# Design review: a nanobody against methyltransferase like 23

Target, methyltransferase like 23 from Euteleostomi (possibly a single domain): MYVWPCAVVLAQYLWFHRRCLPGKAILEIGAGVSLPGIVAAKCGAEVILSDSSELPHCLEICRKSCQMNDLPQVRVVGLTWGHVSQDLLALPSQDIILASDVFFEPEDFEDILTTVYFLMQKNPKAQLWSTYQVRRLTLCL

Starting nanobody, a 114-residue VHH: QVQLQESGGGLVQAGGSLRLSCAASGSSISRALMGWYRQAPGKQREFVAISTRKSDGAAGSVKGRFTISRDNAKNTVYLQMNSLEPEDTAVYYCNVLSLLGNYWGQGTQVTVSA

Modelled complex:
């Protein structure tokens, strides 16, 4: 079970809607190899990529992916879900938040939504664009 | 269903301190995103401080002076405001986001005189 199908689907969705992307501020959370964010940047969006600040290797993969795609201007920021950091607080308003298959471990769900909600409070018109692979889940609410 | 009641506002001289409280009822806040926002007359509401179940933070303009904290046993979030300045004058709002919804308090007035 790979995350790639969700990232490809989200990237295809961005491409389909590419005419509305120029000038949009877009943040990808849990970016990994960053396919959706790279497509958005290629379509003219102002993209920031993020992954856990506790995983510097993942952030390096994001940076290398940007370089390999001729996008050296794309910022890569460490944002750990559920944590409040100066980097999180200093982010500009975002129009779209991209989240490819981040809802994988149930114990992460609240932290992901906490981070997304804070970001969306800065811009009430912000949208979350998310893909999710269906798995068996036990929900404790 | 969640209701928020702010208290602790009032009039204080510059350099003074206040502690705001926000008591929640109807649901536990232990896993909720809690925040303080403020709105001065003629301005948009602005972020002040946020508390998650994992960490806390404050806006740069109040960093070092304001501290958010929570007491899960009392279902209450606090904003300790020190070294108050006249530009801190505003209505302060408590915000709670949980899986049950996004809730706002009615606001409490803080007025800082020169």
């Amino acid at each position: 079970m790979y995350v790639w199908p969700c990232a490809v689907v989200l990237a295809q969705y961005l491409w389909f809607h590419r005419r509305c992307l120029p000038g949009k501020a877009i943040l990808e959370i849990g970016a990994g190899v960053s396919l959706p964010g790279i497509v958005a940047a290629k379509c003219g969006a102002e993209v920031i990529l993020s992954d856990s600040s506790e995983l510097p290797h993942c952030l390096e993969i994001c940076r290398k992916s940007c370089q390999m795609n001729d996008l050296p201007q794309v910022r890569v920021v460490g944002l750990t879900w559920g944590h409040v950091s100066q980097d999180l607080l200093a982010l500009p308003s975002q129009d779209i938040i991209l989240a490819s298959d981040v809802f994988f471990e149930p114990e992460d769900f609240e932290d992901i939504l906490t981070t997304v909600y804070f970001l969306m409070q800065k811009n009430p018109k912000a949208q979350l664009w998310s893909t999710y692979q269906v798995r068996r889940l036990t929900l404790c609410l | 269903q969640v209701q928020l009641q702010e208290s602790g506002g009032g009039l204080v001289q510059a350099g003074g301190s206040l502690r705001l409280s926000c008591a929640a009822s109807g649901s536990s806040i232990s896993r909720a995103l809690m925040g303080w926002y403020r709105q001065a007359p003629g301005k948009q509401r602005e972020f002040v401080a946020i508390s998650t179940r994992k960490s806390d933070g404050a806006a740069g303009s109040v960093k070092g002076r304001f501290t958010i904290s929570r007491d899960n046993a009392k279902n209450t979030v606090y904003l300790q405001m020190n070294s108050l300045e006249p530009e801190d004058t505003a209505v302060y709002y408590c915000n709670v986001l949980s899986l049950l919804g996004n809730y706002w308090g009615q606001g409490t007035q803080v007025t800082v005189s020169a």

The site combines an acidic and aromatic helical face with a neighboring loop. Binder R31, R53 and K54 form salt bridges with target E110 and D111, while binder T52 and S55 hydrogen-bond to the loop backbone at target G82 and V84. Binder F47 and I50 cover a hydrophobic patch made of target V84, L89 and F118. Along the helix, binder L33 rests on target T114, and CDR3 reaches target Y117 and Q121.

Numbering is sequential along each chain and follows no antibody scheme. All structures and binding effects are computed, and none has been tested experimentally. Each variant is built on and compared with the reference, meaning the best design so far.

## 1. T52E+R53K+L97V

Our calculations indicate that T52E+R53K+L97V strongly disfavors complex formation. In the reference, binder T52 bonds to the backbone of target G82, binder R53 pairs with target E110 and D111, and binder L97 lies against target Y117. The variant has no reliable modeled placement. A new carboxylate beside an acidic surface is a plausible liability, but the three edits cannot be separated.

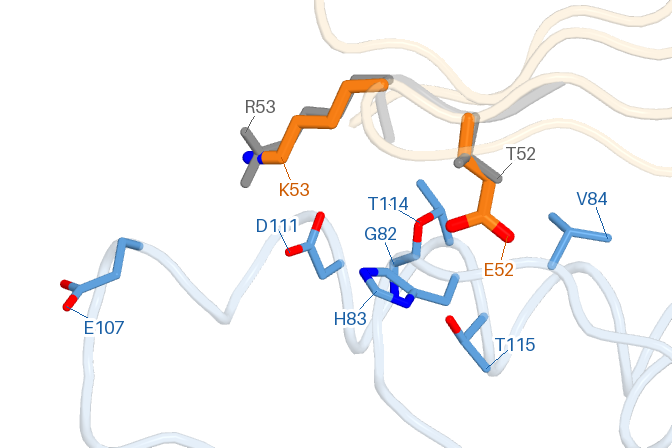
T52E and R53K are shown with old side chains in gray and new ones in orange, near target residues in blue, including G82, D111 and T114. Only one of the repeated predictions is pictured each time, with dashes for its possible hydrogen bonds; the description keeps to bonds found in a majority of the models.

## 2. R53K+K54Q+G57P

Computationally, the binder carrying R53K+K54Q+G57P binds much less favorably than the reference. Glutamine removes the charge that binder K54 offers target D111, and proline restricts the CDR2 backbone where glycine only grazes target V84 and L89. Either could hurt, as could the shorter lysine at binder 53, but the modeled complex is too uncertain to say.

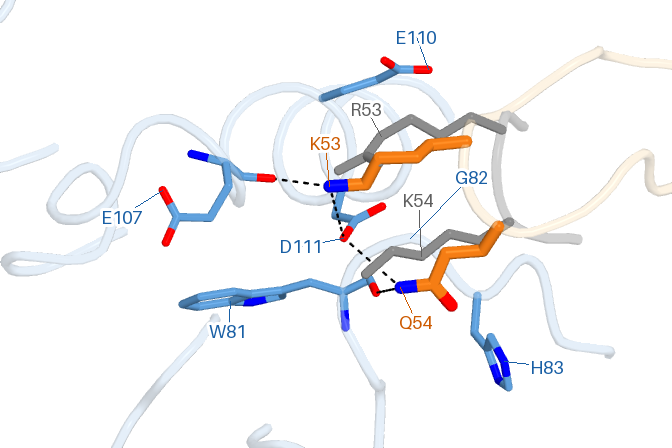
K54Q and R53K appear with target W81, G82, E110 and D111.

## 3. K54T

With K54T, predicted affinity is diminished versus the reference. Binder K54 lies along target G82 and forms a salt bridge with target D111. Threonine has neither the reach nor the charge, and the variant cannot be placed with confidence. This single edit suggests that binder position 54 needs a side chain long enough to engage a target carboxylate.

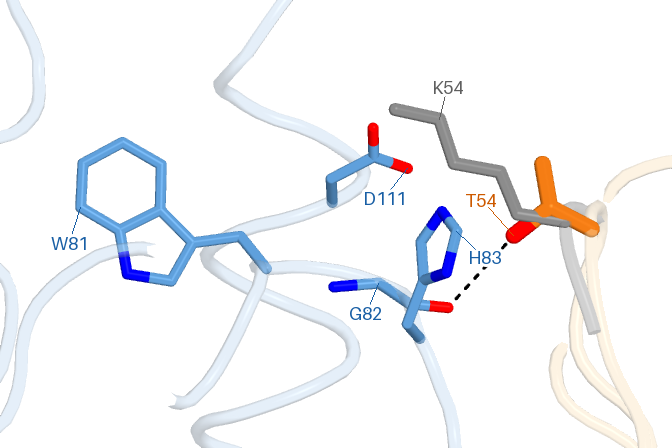
K54T is shown beside target W81, G82, H83 and D111.

## 4. I50F+K54R+A58M

Should I50F+K54R+A58M be made, recognition of the target is expected to deteriorate. Binder I50 already fits against target V84 and F118, and binder A58 just reaches target Q86 and L89, so larger residues may crowd these spots. Arginine preserves the charge at binder 54. Without a dependable pose, the loss cannot be assigned to any one edit.

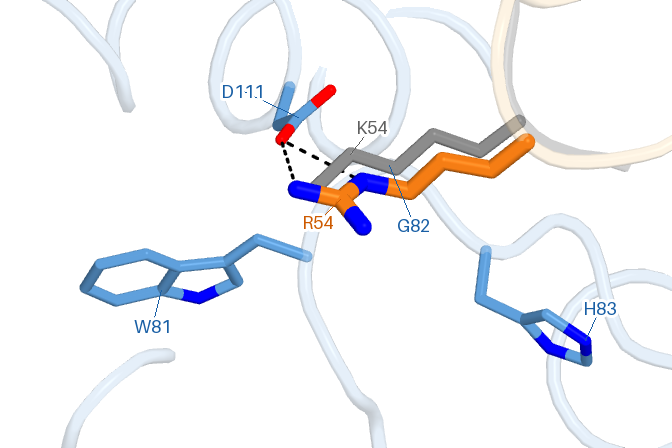
K54R is drawn with target W81, G82, H83 and D111.

## 5. L33F+S55R+L99I

With L33F+S55R+L99I, binding drops in the model. Two edits add considerable bulk at existing contacts: binder L33 on target T114, and binder S55 at the backbone of target V84. Binder L99 has no consistent partner in the reference. Crowding is possible, but the new contacts are unresolved. The starting design remains the reference.

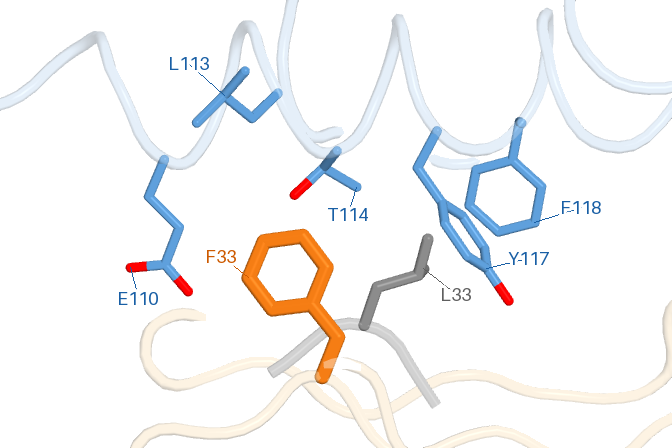
L33F appears near target L113, T114, Y117 and F118.

## 6. L33T

Our calculations indicate that L33T favors complex formation. Threonine keeps the contact that leucine makes with target T114 and adds a hydrogen bond to it. A small hydroxyl-bearing residue seems a better match for that partly polar neighbor in this pose.

Elsewhere, binder K54 gains a hydrogen bond to the backbone of target W81, and binder L99 meets target E110. The design gives up binder I50's contact with target F118, binder R53's salt bridge to target E110 and binder N95's hydrogen bond to target Q121. L33T is carried forward.

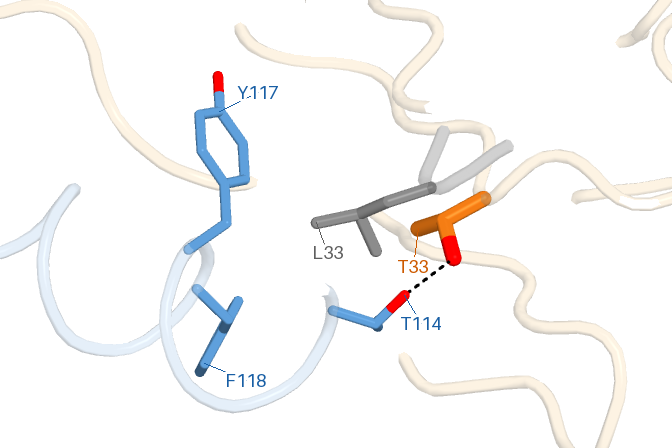
L33T is shown with target T114, Y117 and F118.

## 7. S55F

Computationally, the binder carrying S55F binds comparably to the reference. Serine's hydrogen bond to the backbone of target V84 gives way to ring packing against target T80 and H83, and the nanobody shifts. Binder Y37, F47 and I50 gain contacts with target Y117, V84 and F118, respectively. However, binder R31 loses its salt bridge to target E110, and binder K54 lets go of target W81 and G82. The changes appear to cancel, and the reference stays as it is.

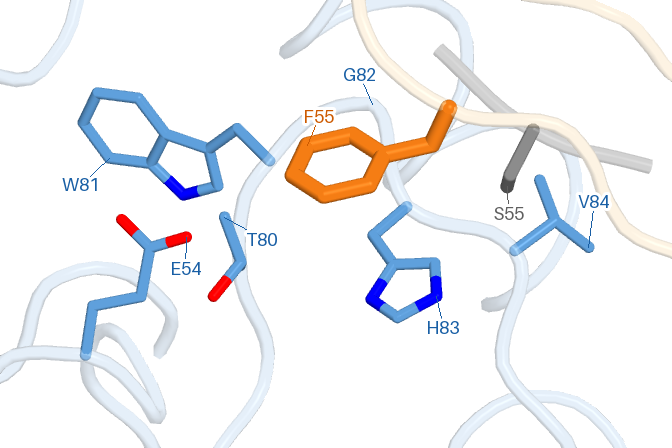
S55F is drawn near target T80, H83 and V84.

## 8. K54H+A58Y

With K54H+A58Y, predicted affinity improves over the reference. Binder H54 lies against target G82 and H83 and hydrogen-bonds to target D111, while lysine's salt bridge and its bond to target W81 disappear. A salt bridge is thus apparently dispensable here when a ring supplies both packing and a polar contact. Binder Y58, like alanine, only brushes target L89. The visible changes center on binder 54, but neither edit is isolated. Both are carried forward with L33T.

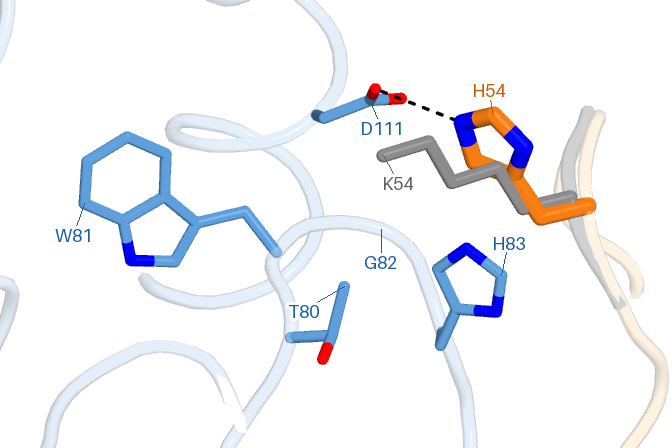
K54H appears with target W81, G82, H83 and D111.

## 9. S55F

Should S55F be made on this reference, recognition is expected to deteriorate sharply. Phenylalanine again gives up the bond to target V84, now covering target T80, G82 and H83, and the pose moves. Binder F47 and R53 gain contacts with target V84 and E107, but binder R31 loses both its packing and its salt bridge at target E110, and binder T52 leaves target T114.

The same edit is neutral in variant 7, so its effect depends on the surrounding sequence. One possibility is that binder H54 and F55 compete for the same stretch of target loop.

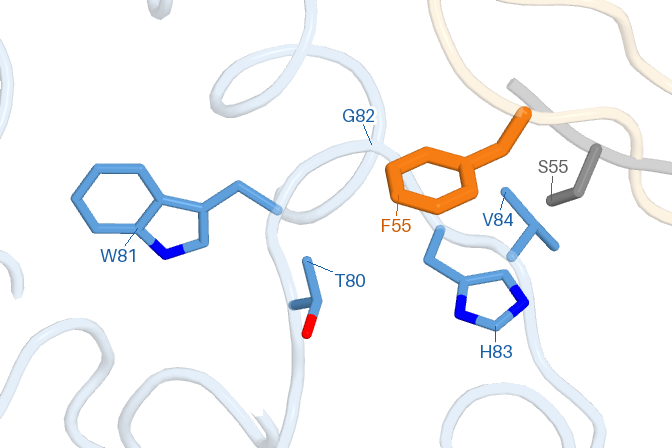
S55F is shown beside target T80, G82, H83 and V84.

## 10. T33N+L99S

With T33N+L99S, modeled binding drops steeply. Binder N33 keeps a hydrogen bond to target T114 but loses threonine's packing. Binder S99 trades leucine's contact with target F109 and E110 for hydrogen bonds to the latter, which binder R31 now releases. Binder Y58 gains a backbone hydrogen bond to target Q86. The new polar contacts probably fail to repay the lost packing and salt bridge, though each edit's share is unknown. Neither is kept.

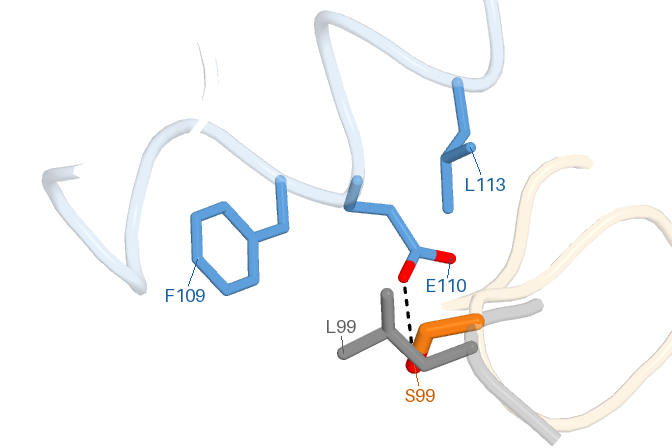
L99S is drawn with target F109, E110 and L113.

## 11. T33P

Our calculations indicate that T33P disfavors complex formation. Proline still touches target T114 but cannot donate a hydrogen bond, and it may strain the binder's backbone. New contacts form with target Q121, and binder R53 regains its salt bridge to target E110, while binder R31, T52 and L99 each lose some packing. The threonine hydrogen bond seems useful in this pose, and binder T33 stays.

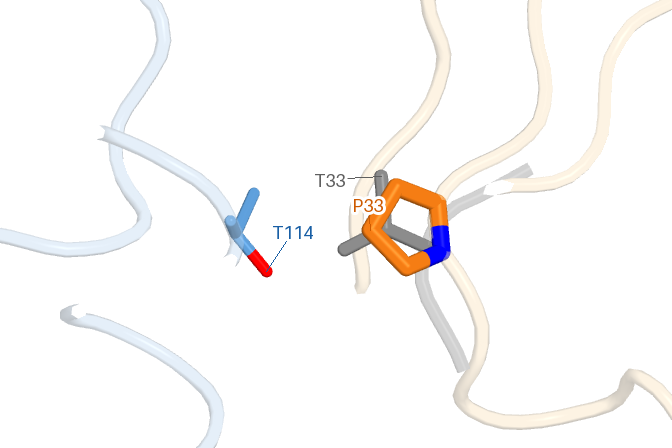
T33P appears beside target T114.

## 12. L97F+L99V

Computationally, the binder carrying L97F+L99V binds about as well as the reference. Binder F97 spreads across target L113, T114 and Y117, where leucine meets only the last. The shorter binder V99 retains target E110 but loses target F109. Extra coverage at one CDR3 position may offset the loss at the other, and the pair is not adopted.

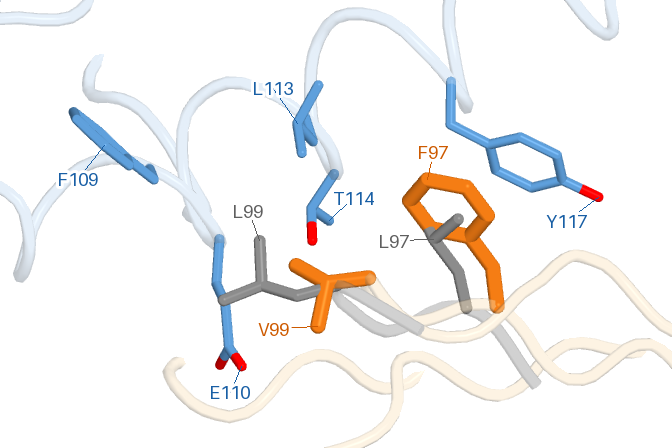
L97F and L99V are shown with target F109, E110, L113, T114 and Y117.

## 13. T33A+H54R+S55F

With T33A+H54R+S55F, predicted affinity improves over the reference. The nanobody repositions, with binder F55 against target T80 and H83. Binder R54 leaves histidine's partners and forms a salt bridge with target E54. Binder R53 gains a salt bridge to target D108, binder F47 reaches target V84, and the backbone of binder Y58 bonds to target Q86.

In exchange, binder A33 makes only glancing contact with target T114, binder T52 leaves that residue, and binder R31 loses its salt bridge. Since S55F alone is strongly unfavorable on this same reference, one or both companion edits must change its effect. Arginine may free the target loop for the ring, and alanine may ease the shift. All three edits are carried forward.

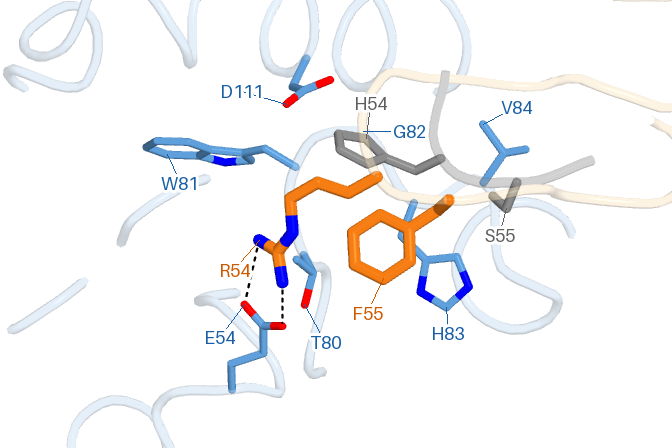
S55F and H54R appear with target E54, T80, H83 and D111.

## 14. G57N+Y58W+L99W

Should G57N+Y58W+L99W be made, recognition is expected to deteriorate. Binder N57 adds packing and a hydrogen bond at target V84, which glycine hardly reaches, and binder W58 keeps the backbone bond to target Q86. Binder W99 extends beyond leucine's footprint to target F103 and L113, while binder Y37 replaces L97 against target Y117. These mostly richer contacts do not explain the decline, and the edits are dropped.

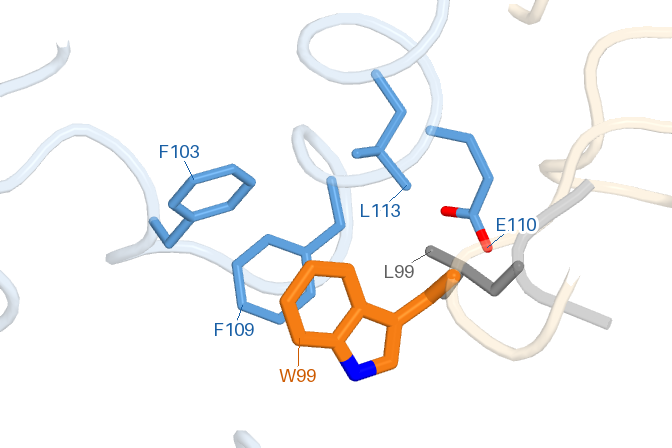
L99W is drawn among target F103, F109, E110 and L113.

## 15. F55S

With F55S, binding drops steeply in the model. Serine recovers its hydrogen bond to the backbone of target V84 but gives up the ring's hold on target T80 and H83. Earlier contacts return, including binder R31's salt bridge, while binder F47 loses target V84 and binder I50 loses target F118. This reversion isolates binder F55 as important alongside A33 and R54, so phenylalanine stays.

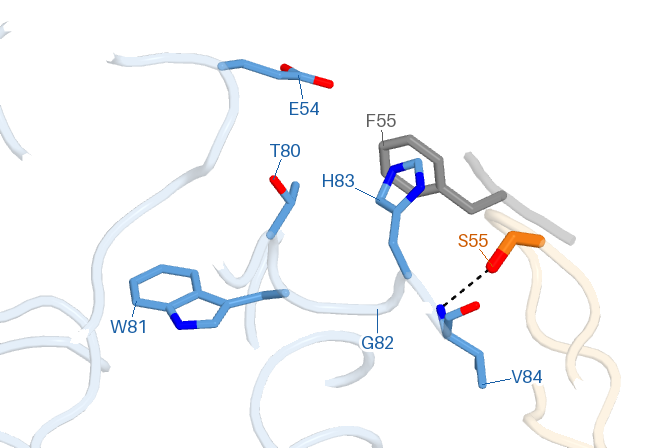
F55S is shown near target T80, H83 and V84.

## 16. R53E+F55S

Our calculations indicate that R53E+F55S strongly disfavors complex formation. Binder R53 pairs with target D108 and D111 and bonds to the backbone of target E107, whereas glutamate brings a like charge close to target E110 and D111. The pose shifts, binder S55 returns to target V84, and binder R54 loses target E54. Repulsion is likely, but F55S alone already causes a large loss, so the cost of R53E is uncertain. Neither edit is kept.

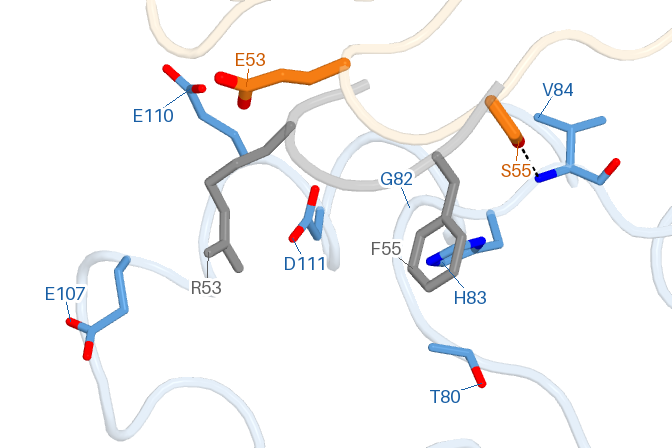
F55S and R53E appear with target T80, H83, V84, E110 and D111.

## 17. R54K+F55S

Computationally, the binder carrying R54K+F55S binds much less favorably than the reference. Binder K54 turns from arginine's partner, target E54, back to target W81, G82 and D111. Binder S55 touches target H83 and bonds to target V84 but leaves target T80, and binder F47 and I50 again lose hydrophobic contacts. Restoring lysine does not compensate for removing the ring, and the reference stands.

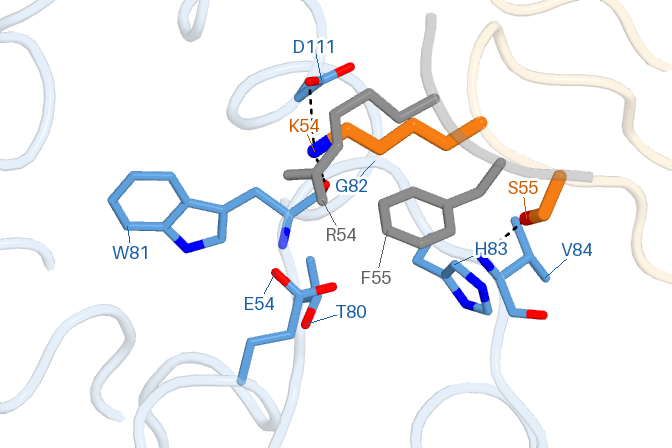
R54K and F55S are drawn with target E54, T80, W81, V84 and D111.

## Final design and target preferences

The best design is variant 13, which differs from the start by L33A+K54R+S55F+A58Y. It is predicted to bind far better than the starting nanobody, and its interface is modeled with confidence.

Final sequence: QVQLQESGGGLVQAGGSLRLSCAASGSSISRAAMGWYRQAPGKQREFVAISTRRFDGYAGSVKGRFTISRDNAKNTVYLQMNSLEPEDTAVYYCNVLSLLGNYWGQGTQVTVSA

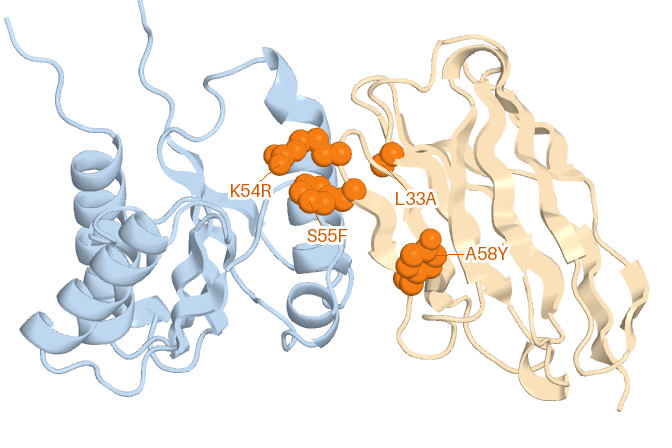
The whole final complex shows the target in pale blue and the binder in pale orange, with side chains that differ from the start as orange spheres.

The predictions favor an interface led by CDR2. Long, positive side chains suit binder 53 and 54, where one arginine engages target D108 and D111 and the other reaches target E54. An aromatic ring at binder 55 covers target T80 and H83, but it helps only in the design that also carries binder A33 and R54, so the three are best kept together. Binder T52 supplies a small hydrogen-bonding side chain for the backbone of target G82.

Around this core, the models favor hydrophobic residues: binder F47 and I50 over target V84, L89 and F118, binder L97 against target L113 and Y117, and binder L99 against target F109 and E110. Binder 58 bonds through its backbone, so a need for tyrosine there is unproven.

The predictions argue against returning binder 55 to serine in this design, and against threonine at binder 54 or proline at binder 33 in the earlier ones. Acidic residues at binder 52 or 53 and serine or tryptophan at binder 99 also look unfavorable, although that evidence comes only from combined edits. Added contacts alone do not ensure better predicted binding, and an edit is worth reassessing whenever its neighbors change.